# Tuning a minibinder against shikimate kinase

The target is a shikimate kinase from Flaviflexus, an enzyme of the pathway that leads to aromatic amino acids. Its binding site for our 64-residue, three-helix minibinder spans helices and loops, mixing hydrophobic, polar and charged side chains.

Target sequence: MIILVGPPGTGVRELVTILESRGRTTVDSDRLAEEREGMPLSDLAISGGPTRYAEAERDAALAALDSGADIVVLGSGALGNAEGDDQGAAVRSRIDHAIAAGATKVFLTAAPKQLLDRSGLNVPRSVAIGSPRSMYLTQLKSRSPLYEADAAVVDTTDGDWEALADQIETL

Starting binder: SAEEKADKVFDELFKMYMDLIKNAGGDTKKFAKLYKKAKKKIDEVGEGAEELRARLKRFIKNFQ

Predicted starting complex, target first:
């Protein structure tokens, strides 16, 4: 089992599409969360707020890790928001047990400019609402120790998805 | 313009959401009330409401 973690904007969807075309089974925990909740996560984020979102994200991440899929993609907040955070503790513990059983944790990352560009936070008209880019980068800095822990680091900046899939399959 | 009106509503709603996280992040009932208010304010924009809704959802999800 290969466990993919990281911030929004790594191009994980593009990478997973290649792996699926090569015959890998995949589970995306965000899609599983949407199925379980009966609504898009974008709607849950507004209607339920951070508490409801975190509960749905946790439950789907745990289910994805137990799915038996070759590739498991976890939501960006599934590991929590900072080191020692009670939020995400159950998912981090389950990942530790998976690694001990032979799974590979992979931290997908990219250059900050590329992460922001791919996340769609470079909206020219959004300057009036403060600094969405600064908020994203602060969250990334706080979450990065959780992503990096016992992980192989894979940089997606250049977007060579076939080569990145080759790299993932040789871990 | 219609775009300017939609941008002002976006800024207002996004600010309200961020203030709610900061002050009452665990209170799901307040988020449900904000969601209902947001739907009403977006609908009142008329032209551009669907693009506004999609943009707000995308931005808020990306901070989860």
């Amino acid at each position: 089992m290969i466990i993919l973690v990281g911030p929004p904007g790594t191009g994980v969807r593009e990478l997973v599409t290649i792996l699926e075309s090569r015959g890998r089974t995949t589970v995306d925990s965000d899609r599983l969360a949407e199925e379980r909740e009966g609504m898009p996560l974008s709607d849950l984020a507004i209607s339920g707020g951070p508490t409801r979102y975190a509960e749905a994200e946790r439950d789907a991440a745990l289910a994805a890790l137990d799915s038996g899929a070759d590739i498991v993609v976890l939501g960006s907040g599934a590991l929590g928001n900072a080191e020692g955070d009670d939020q995400g503790a159950a998912v981090r513990s389950r990942i530790d047990h998976a690694i001990a059983a032979g799974a590979t944790k992979v931290f997908l990352t990219a250059a900050p400019k590329q992460l922001l560009d791919r996340s769609g936070l470079n909206v020219p008209r959004s300057v009036a609402i403060g600094s969405p880019r600064s908020m994203y980068l602060t969250q990334l800095k706080s979450r990065s120790p959780l992503y990096e822990a016992d992980a192989a680091v894979v940089d997606t900046t250049d977007g060579d998805w076939e080569a990145l899939a080759d790299q993932i399959e040789t871990l | 313009s219609a775009e300017e009106k939609a941008d002002k509503v976006f800024d207002e709603l996004f600010k309200m959401y961020m203030d709610l996280i900061k002050n009452a992040g665990g209170d799901t009932k307040k988020f449900a009330k904000l969601y209902k208010k947001a739907k009403k304010k977006i609908d009142e924009v008329g032209e551009g409401a669907e693009e506004l809704r999609a943009r707000l959802k995308r931005f808020i999800k990306n901070f989860q």

All structures and binding outcomes here are computed predictions, not measurements. Each trial edits the parent sequence, meaning the best design so far, and is compared with it.

## Trial 1: I60G/F63H

With I60G/F63H, interaction with the target is predicted to be strongly disfavoured. In the parent sequence, Ile60 rests against the target's Ala45 and Ile46, and Phe63 against its Pro132, Met135 and Tyr136. The variant cannot be placed reliably on the target. Losing two hydrophobic side chains is a plausible cause, and glycine may also loosen the third helix.

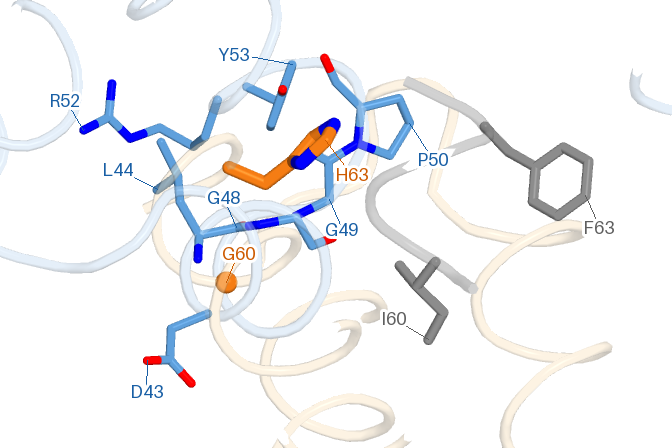
I60G/F63H laid onto the parent's pose near target Ala45 and Pro50, with old side chains gray, new ones orange and target residues blue. In every panel, a dashed line is a polar contact in that particular model; only those that persist from model to model count as bonds in the text.

## Trial 2: E51D

E51D likely makes the binder looser than the parent sequence. Neither glutamate nor aspartate holds a steady target contact from this third-helix position, though elsewhere binder Tyr17 loses its packing against target Ala45. Aspartate is a poorer helix former, so the effect may be indirect.

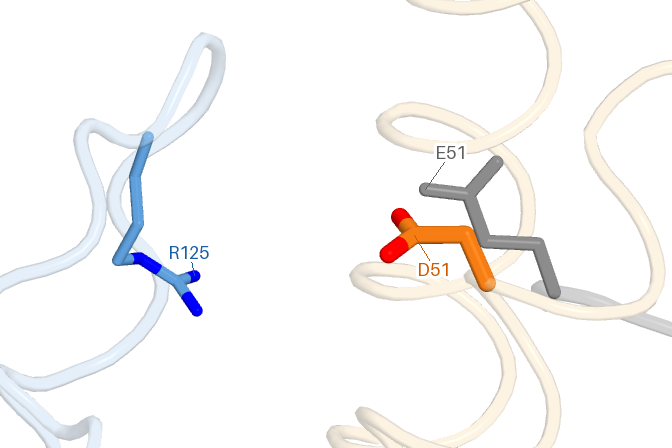
E51D, shown with target Arg125.

## Trial 3: G25P

The G25P variant is a keeper, predicted to bind better, and becomes the parent sequence. The loop glycine's backbone hydrogen bond to target Thr51 gives way to a light brush against Pro50 and Thr51. These contacts do not explain the gain, but proline may stiffen the loop in a useful shape.

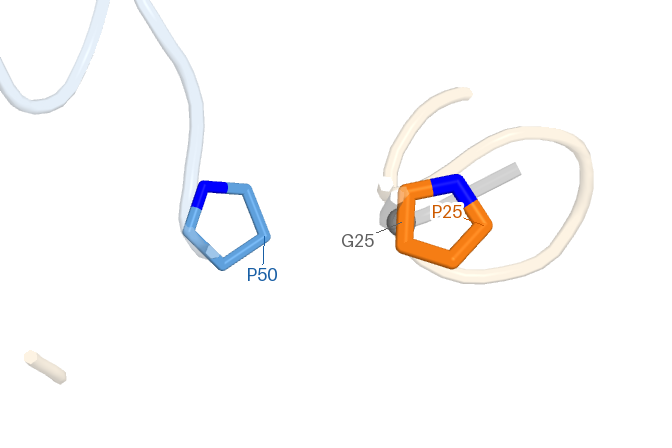
G25P beside target Pro50.

## Trial 4: F59W

For F59W, the binding outlook is likely negative. Phe59, on the binder's third helix, lies against target Leu121, Val123, Ile129 and Pro132. Tryptophan gives up Ile129 and reaches Asn122 and Pro124. Its larger ring may fit this surface awkwardly despite the wider reach.

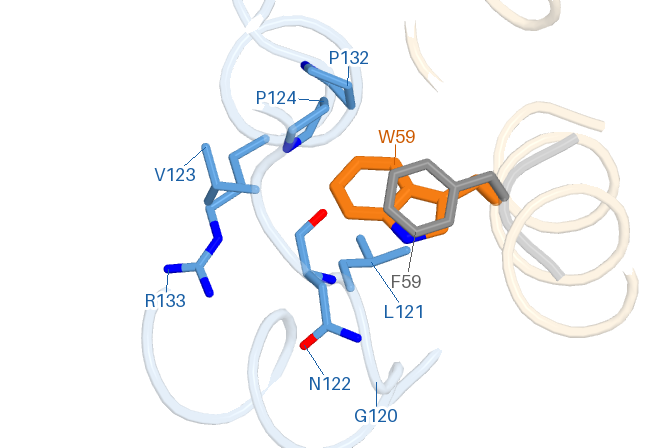
F59W among target Leu121, Asn122, Val123, Pro124 and Pro132.

## Trial 5: F59T

With F59T, interaction with the target is predicted to be favoured, and the edit is carried forward. Threonine keeps target Leu121 and Pro132 while releasing Val123 and Ile129. Binder Leu56 gains contact with target Ile46, although binder Tyr17 stops packing against Ala45. A smaller side chain may let the third helix settle more comfortably.

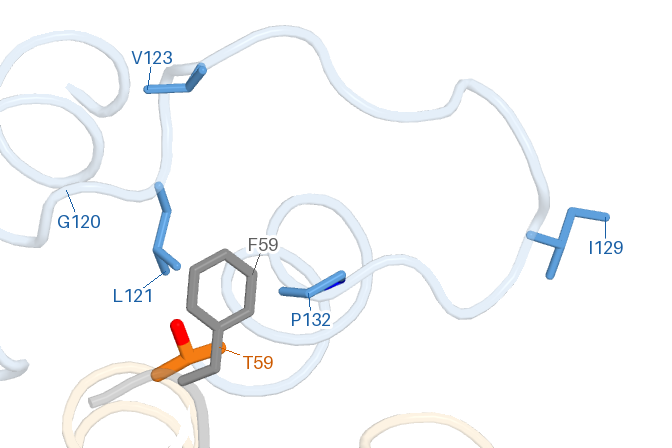
F59T with target Leu121, Val123, Ile129 and Pro132.

## Trial 6: R58K

R58K likely makes the binder neither tighter nor looser. The third-helix arginine only grazes target Ser119 and Gly120, while lysine leans on Ser119. The positive charge is preserved, which may be why little changes, and the parent sequence keeps Arg58.

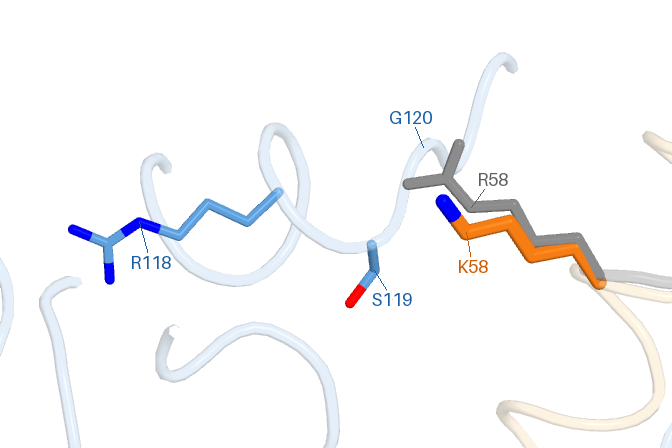
R58K near target Arg118, Ser119 and Gly120.

## Trial 7: T59V

The T59V variant brings no predicted gain or loss, so Thr59 stays. Valine has nearly the same shape as threonine and meets the same target residues, Leu121 and Pro132. This suggests that compact size matters more here than the hydroxyl group.

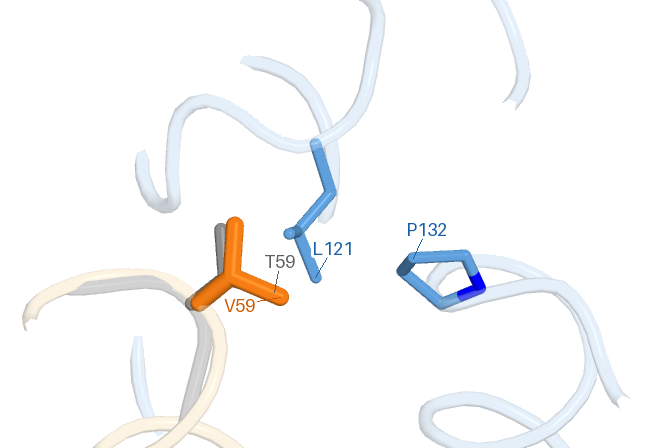
T59V beside target Leu121 and Pro132.

## Trial 8: I21A/N62T

For I21A/N62T, the binding outlook is likely positive, and both edits join the parent sequence. On the first helix, Ala21 still meets target Pro50, as isoleucine does. On the third, Thr62 trades asparagine's hydrogen bond to the target's Ser119 backbone for packing against Pro8 and Tyr136. It also takes over the backbone hydrogen bond to target Gln139 from binder Phe63.

Meanwhile, binder Tyr17 settles against target Ala45 and Ile46, and binder Pro25 against target Pro50. The fit seems closer in several places, but neither edit can be credited alone.

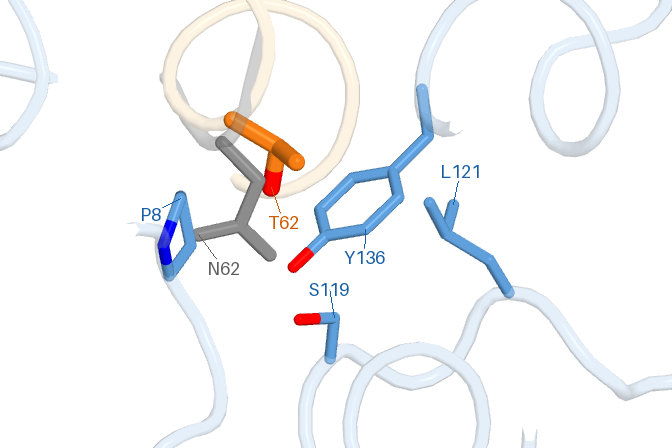
N62T with target Pro8, Ser119, Leu121 and Tyr136.

## Trial 9: D7P/Y35R

With D7P/Y35R, interaction with the target is expected to be disfavoured. Proline removes binder Asp7's salt bridge to target Arg125 and may distort the first helix. On the second helix, Arg35 keeps target Ile46 and Ser47 but loses tyrosine's hydrogen bond and packing with Asp43. The backbone hydrogen bond between binder Ala32 and target Ser47 also disappears. Either edit could contribute.

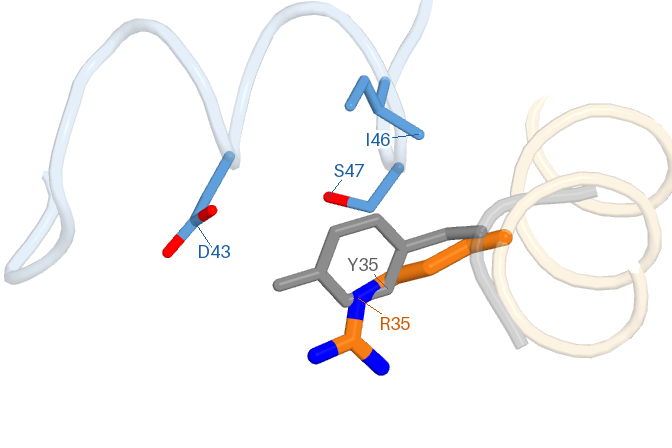
Y35R near target Asp43, Ile46 and Ser47.

## Trial 10: D7F

D7F likely leaves binding about as tight as before, and is not kept. The salt bridge to target Arg125 gives way to packing against Pro124. Along the first helix, binder Phe10, Asp11 and Phe14 gain contacts with target Val123, Ser126 and Ile129, respectively, and binder Arg55 no longer sits near the like-charged Arg125. These changes may offset the lost charge pair.

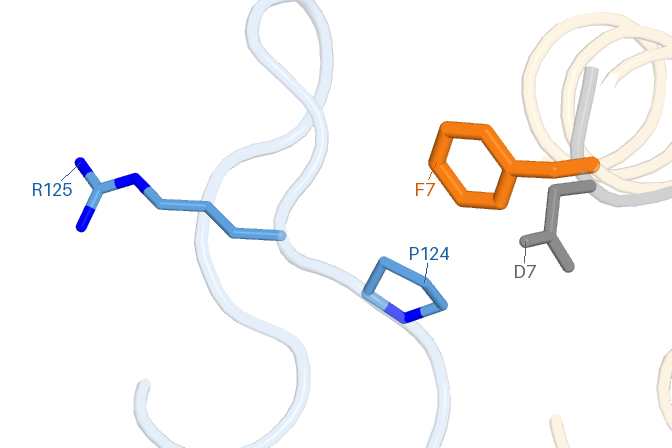
D7F beside target Pro124 and Arg125.

## Trial 11: G26D

The G26D variant is a predicted draw, so glycine stays. Binder Gly26 hydrogen-bonds through its backbone to target Thr51, whereas aspartate rests against that residue. The loop appears to exchange one contact for another of similar worth.

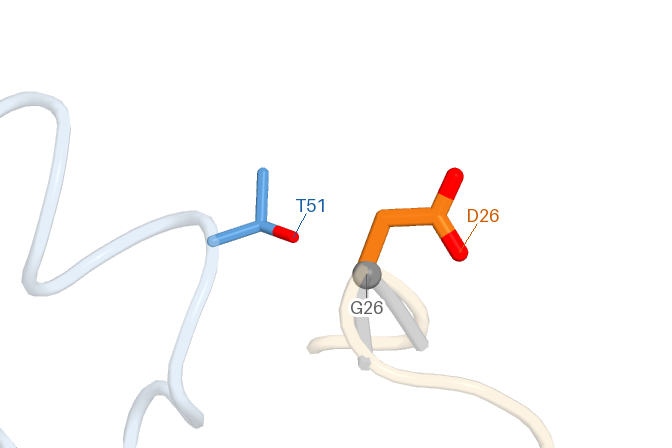
G26D next to target Thr51.

## Trial 12: Y35R

For Y35R alone, the binding outlook is likely negative. Arginine again retains target Ile46 and Ser47 but loses Asp43, and binder Lys57 shifts its packing from Asp43 to Ile46. A positive charge near an aspartate sounds attractive, yet tyrosine's rigid ring probably positions a hydrogen bond better than flexible arginine can. This edit could account for at least part of the loss in trial 9.

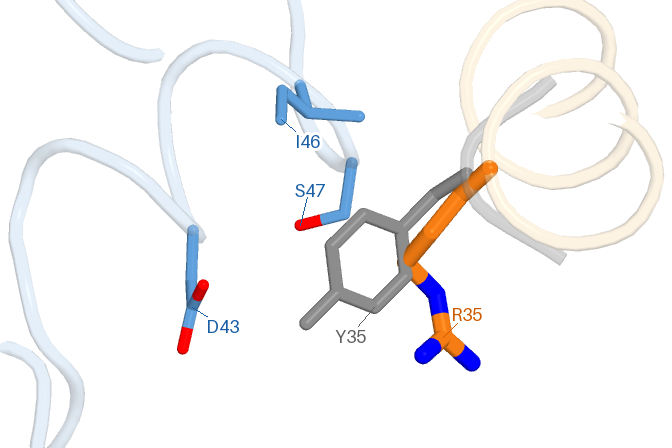
Y35R with target Asp43, Ile46 and Ser47.

## Trial 13: F63I

With F63I, predicted binding is essentially unaffected, and Phe63 stays. Isoleucine gives up the ring's contacts with target Pro132, Met135 and Tyr136, and takes the backbone hydrogen bond to Gln139 from binder Thr62. Among other shifts, binder Phe10 reaches target Pro132 and binder Lys61 reaches target Tyr53, which may compensate.

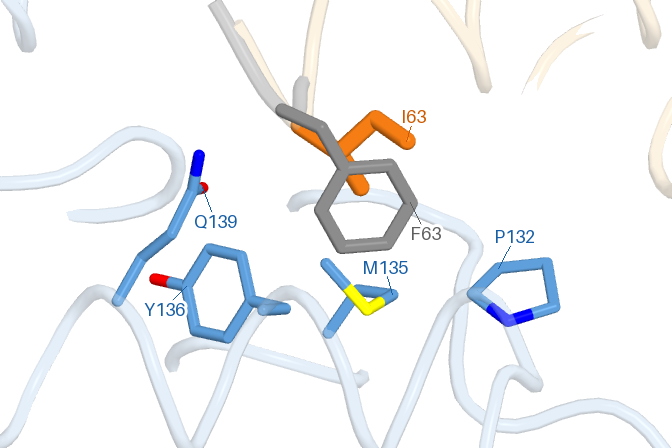
F63I among target Pro132, Met135, Tyr136 and Gln139.

## Trial 14: P25Y/T28S

P25Y/T28S likely makes the binder much looser. Tyr25 still touches target Pro50 but lacks the backbone hydrogen bonds to Thr51 that Pro25 makes in the current parent sequence. Ser28, like the threonine it replaces on the second helix, only skims the target. Farther away, binder Asp7 loses its salt bridge to target Arg125, and binder Thr62 its bond to Gln139. A reshaped loop could explain this, though the edits are not tested separately.

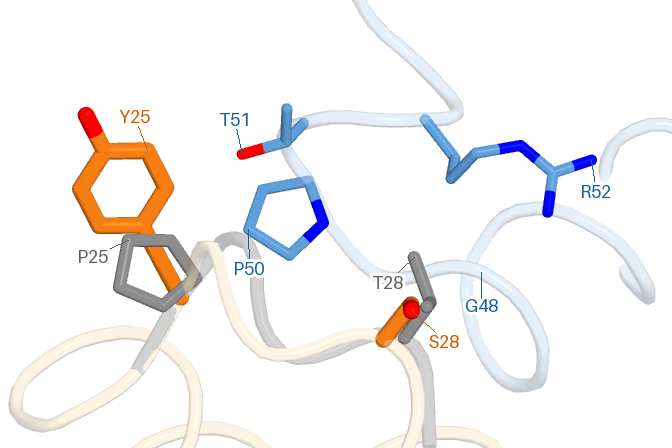
P25Y/T28S near target Gly48, Pro50, Thr51 and Arg52.

## Trial 15: T62I

The T62I variant neither gains nor loses in predicted binding, and is set aside. Isoleucine preserves the contacts with target Pro8 and Tyr136 and the backbone bond to Gln139, while adding Ser119 and Leu121. Threonine's hydroxyl therefore seems dispensable, and the extra hydrophobic contact brings no clear benefit.

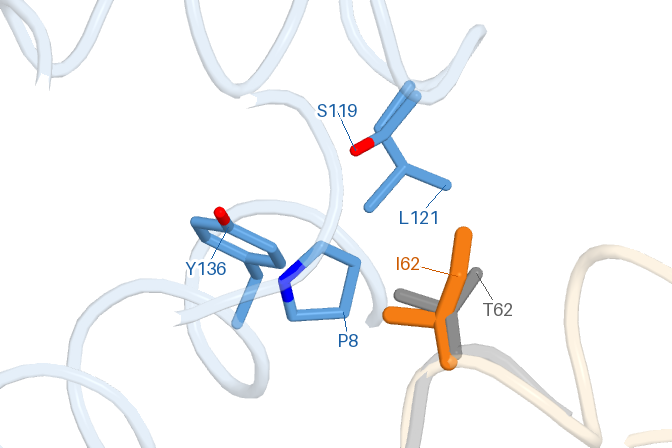
T62I with target Pro8, Ser119, Leu121 and Tyr136.

## Trial 16: F63W

For F63W, the binding outlook is likely neutral, leaving the parent sequence unchanged. Like isoleucine, tryptophan loses the packing against target Pro132, Met135 and Tyr136 and takes over the backbone bond to Gln139. Binder Phe10 again meets target Pro132, suggesting that the interface can adjust to different hydrophobic shapes at position 63.

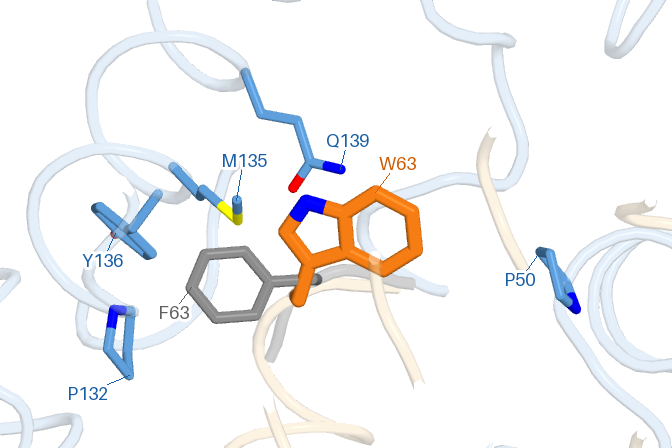
F63W among target Pro132, Met135, Tyr136 and Gln139.

## Trial 17: M18I/I60T

With M18I/I60T, interaction with the target is predicted to be strongly disfavoured. Binder Ile18 still meets target Met135, and binder Thr60 still meets Ala45 and Ile46. However, the backbone hydrogen bonds from binder Gly26 to target Thr51 and from binder Thr62 to target Gln139 vanish. A smaller, polar residue may suit the hydrophobic Ala45 and Ile46 poorly, but the first-helix edit could also be responsible.

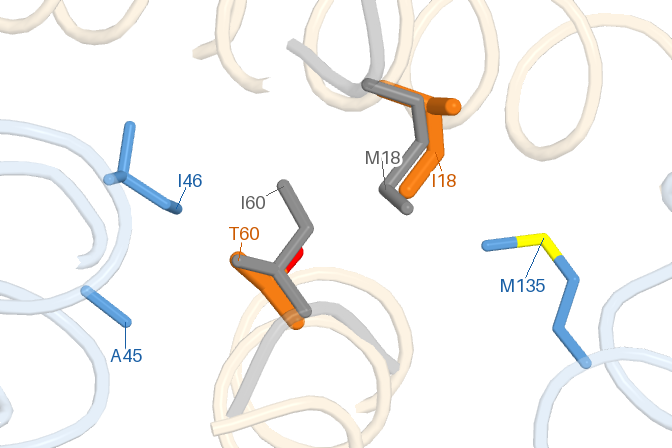
M18I/I60T with target Ala45, Ile46 and Met135.

## The resulting design

The best design is I21A/G25P/F59T/N62T, from trial 8. It has a confidently modelled interface and is predicted to bind far better than the start.

Final binder: SAEEKADKVFDELFKMYMDLAKNAPGDTKKFAKLYKKAKKKIDEVGEGAEELRARLKRTIKTFQ

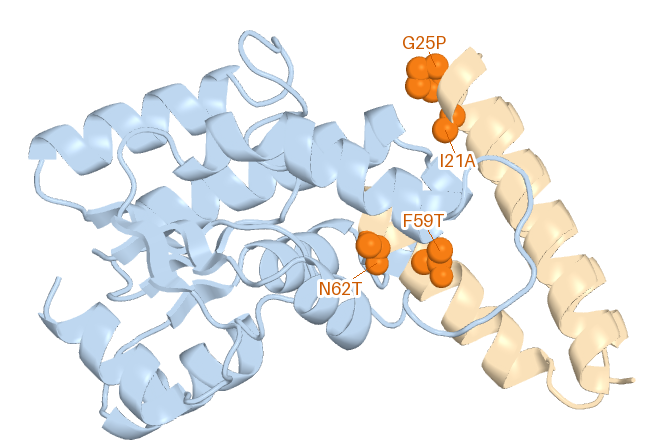
The whole final complex, with the target pale blue, the binder pale orange and side chains that differ from the start as orange spheres.

## What this target wants

The predictions favour hydrophobic cover for the target's Ala45 and Ile46, supplied by binder Tyr17, Tyr35, Leu56 and Ile60. Binder Phe14, Met18 and Phe63 cover a second patch around target Met135. Polar contacts complete the site: binder Tyr35 and Lys57 engage target Asp43, and binder Lys61 pairs with target Asp30.

On the binder, they favour proline at loop position 25, a compact threonine or valine at 59, and Ala21 together with threonine or isoleucine at 62. Position 63 accepts phenylalanine, isoleucine or tryptophan, while D7F, G26D and R58K make little difference.

They argue against large aromatic rings at 59, arginine at 35 and aspartate at 51. The steepest predicted losses come with replacing Ile60 by a smaller or polar residue, or Pro25 by tyrosine. Each of those edits has a partner, so the blame is uncertain, but keeping Ile60 and Pro25 is the cautious choice.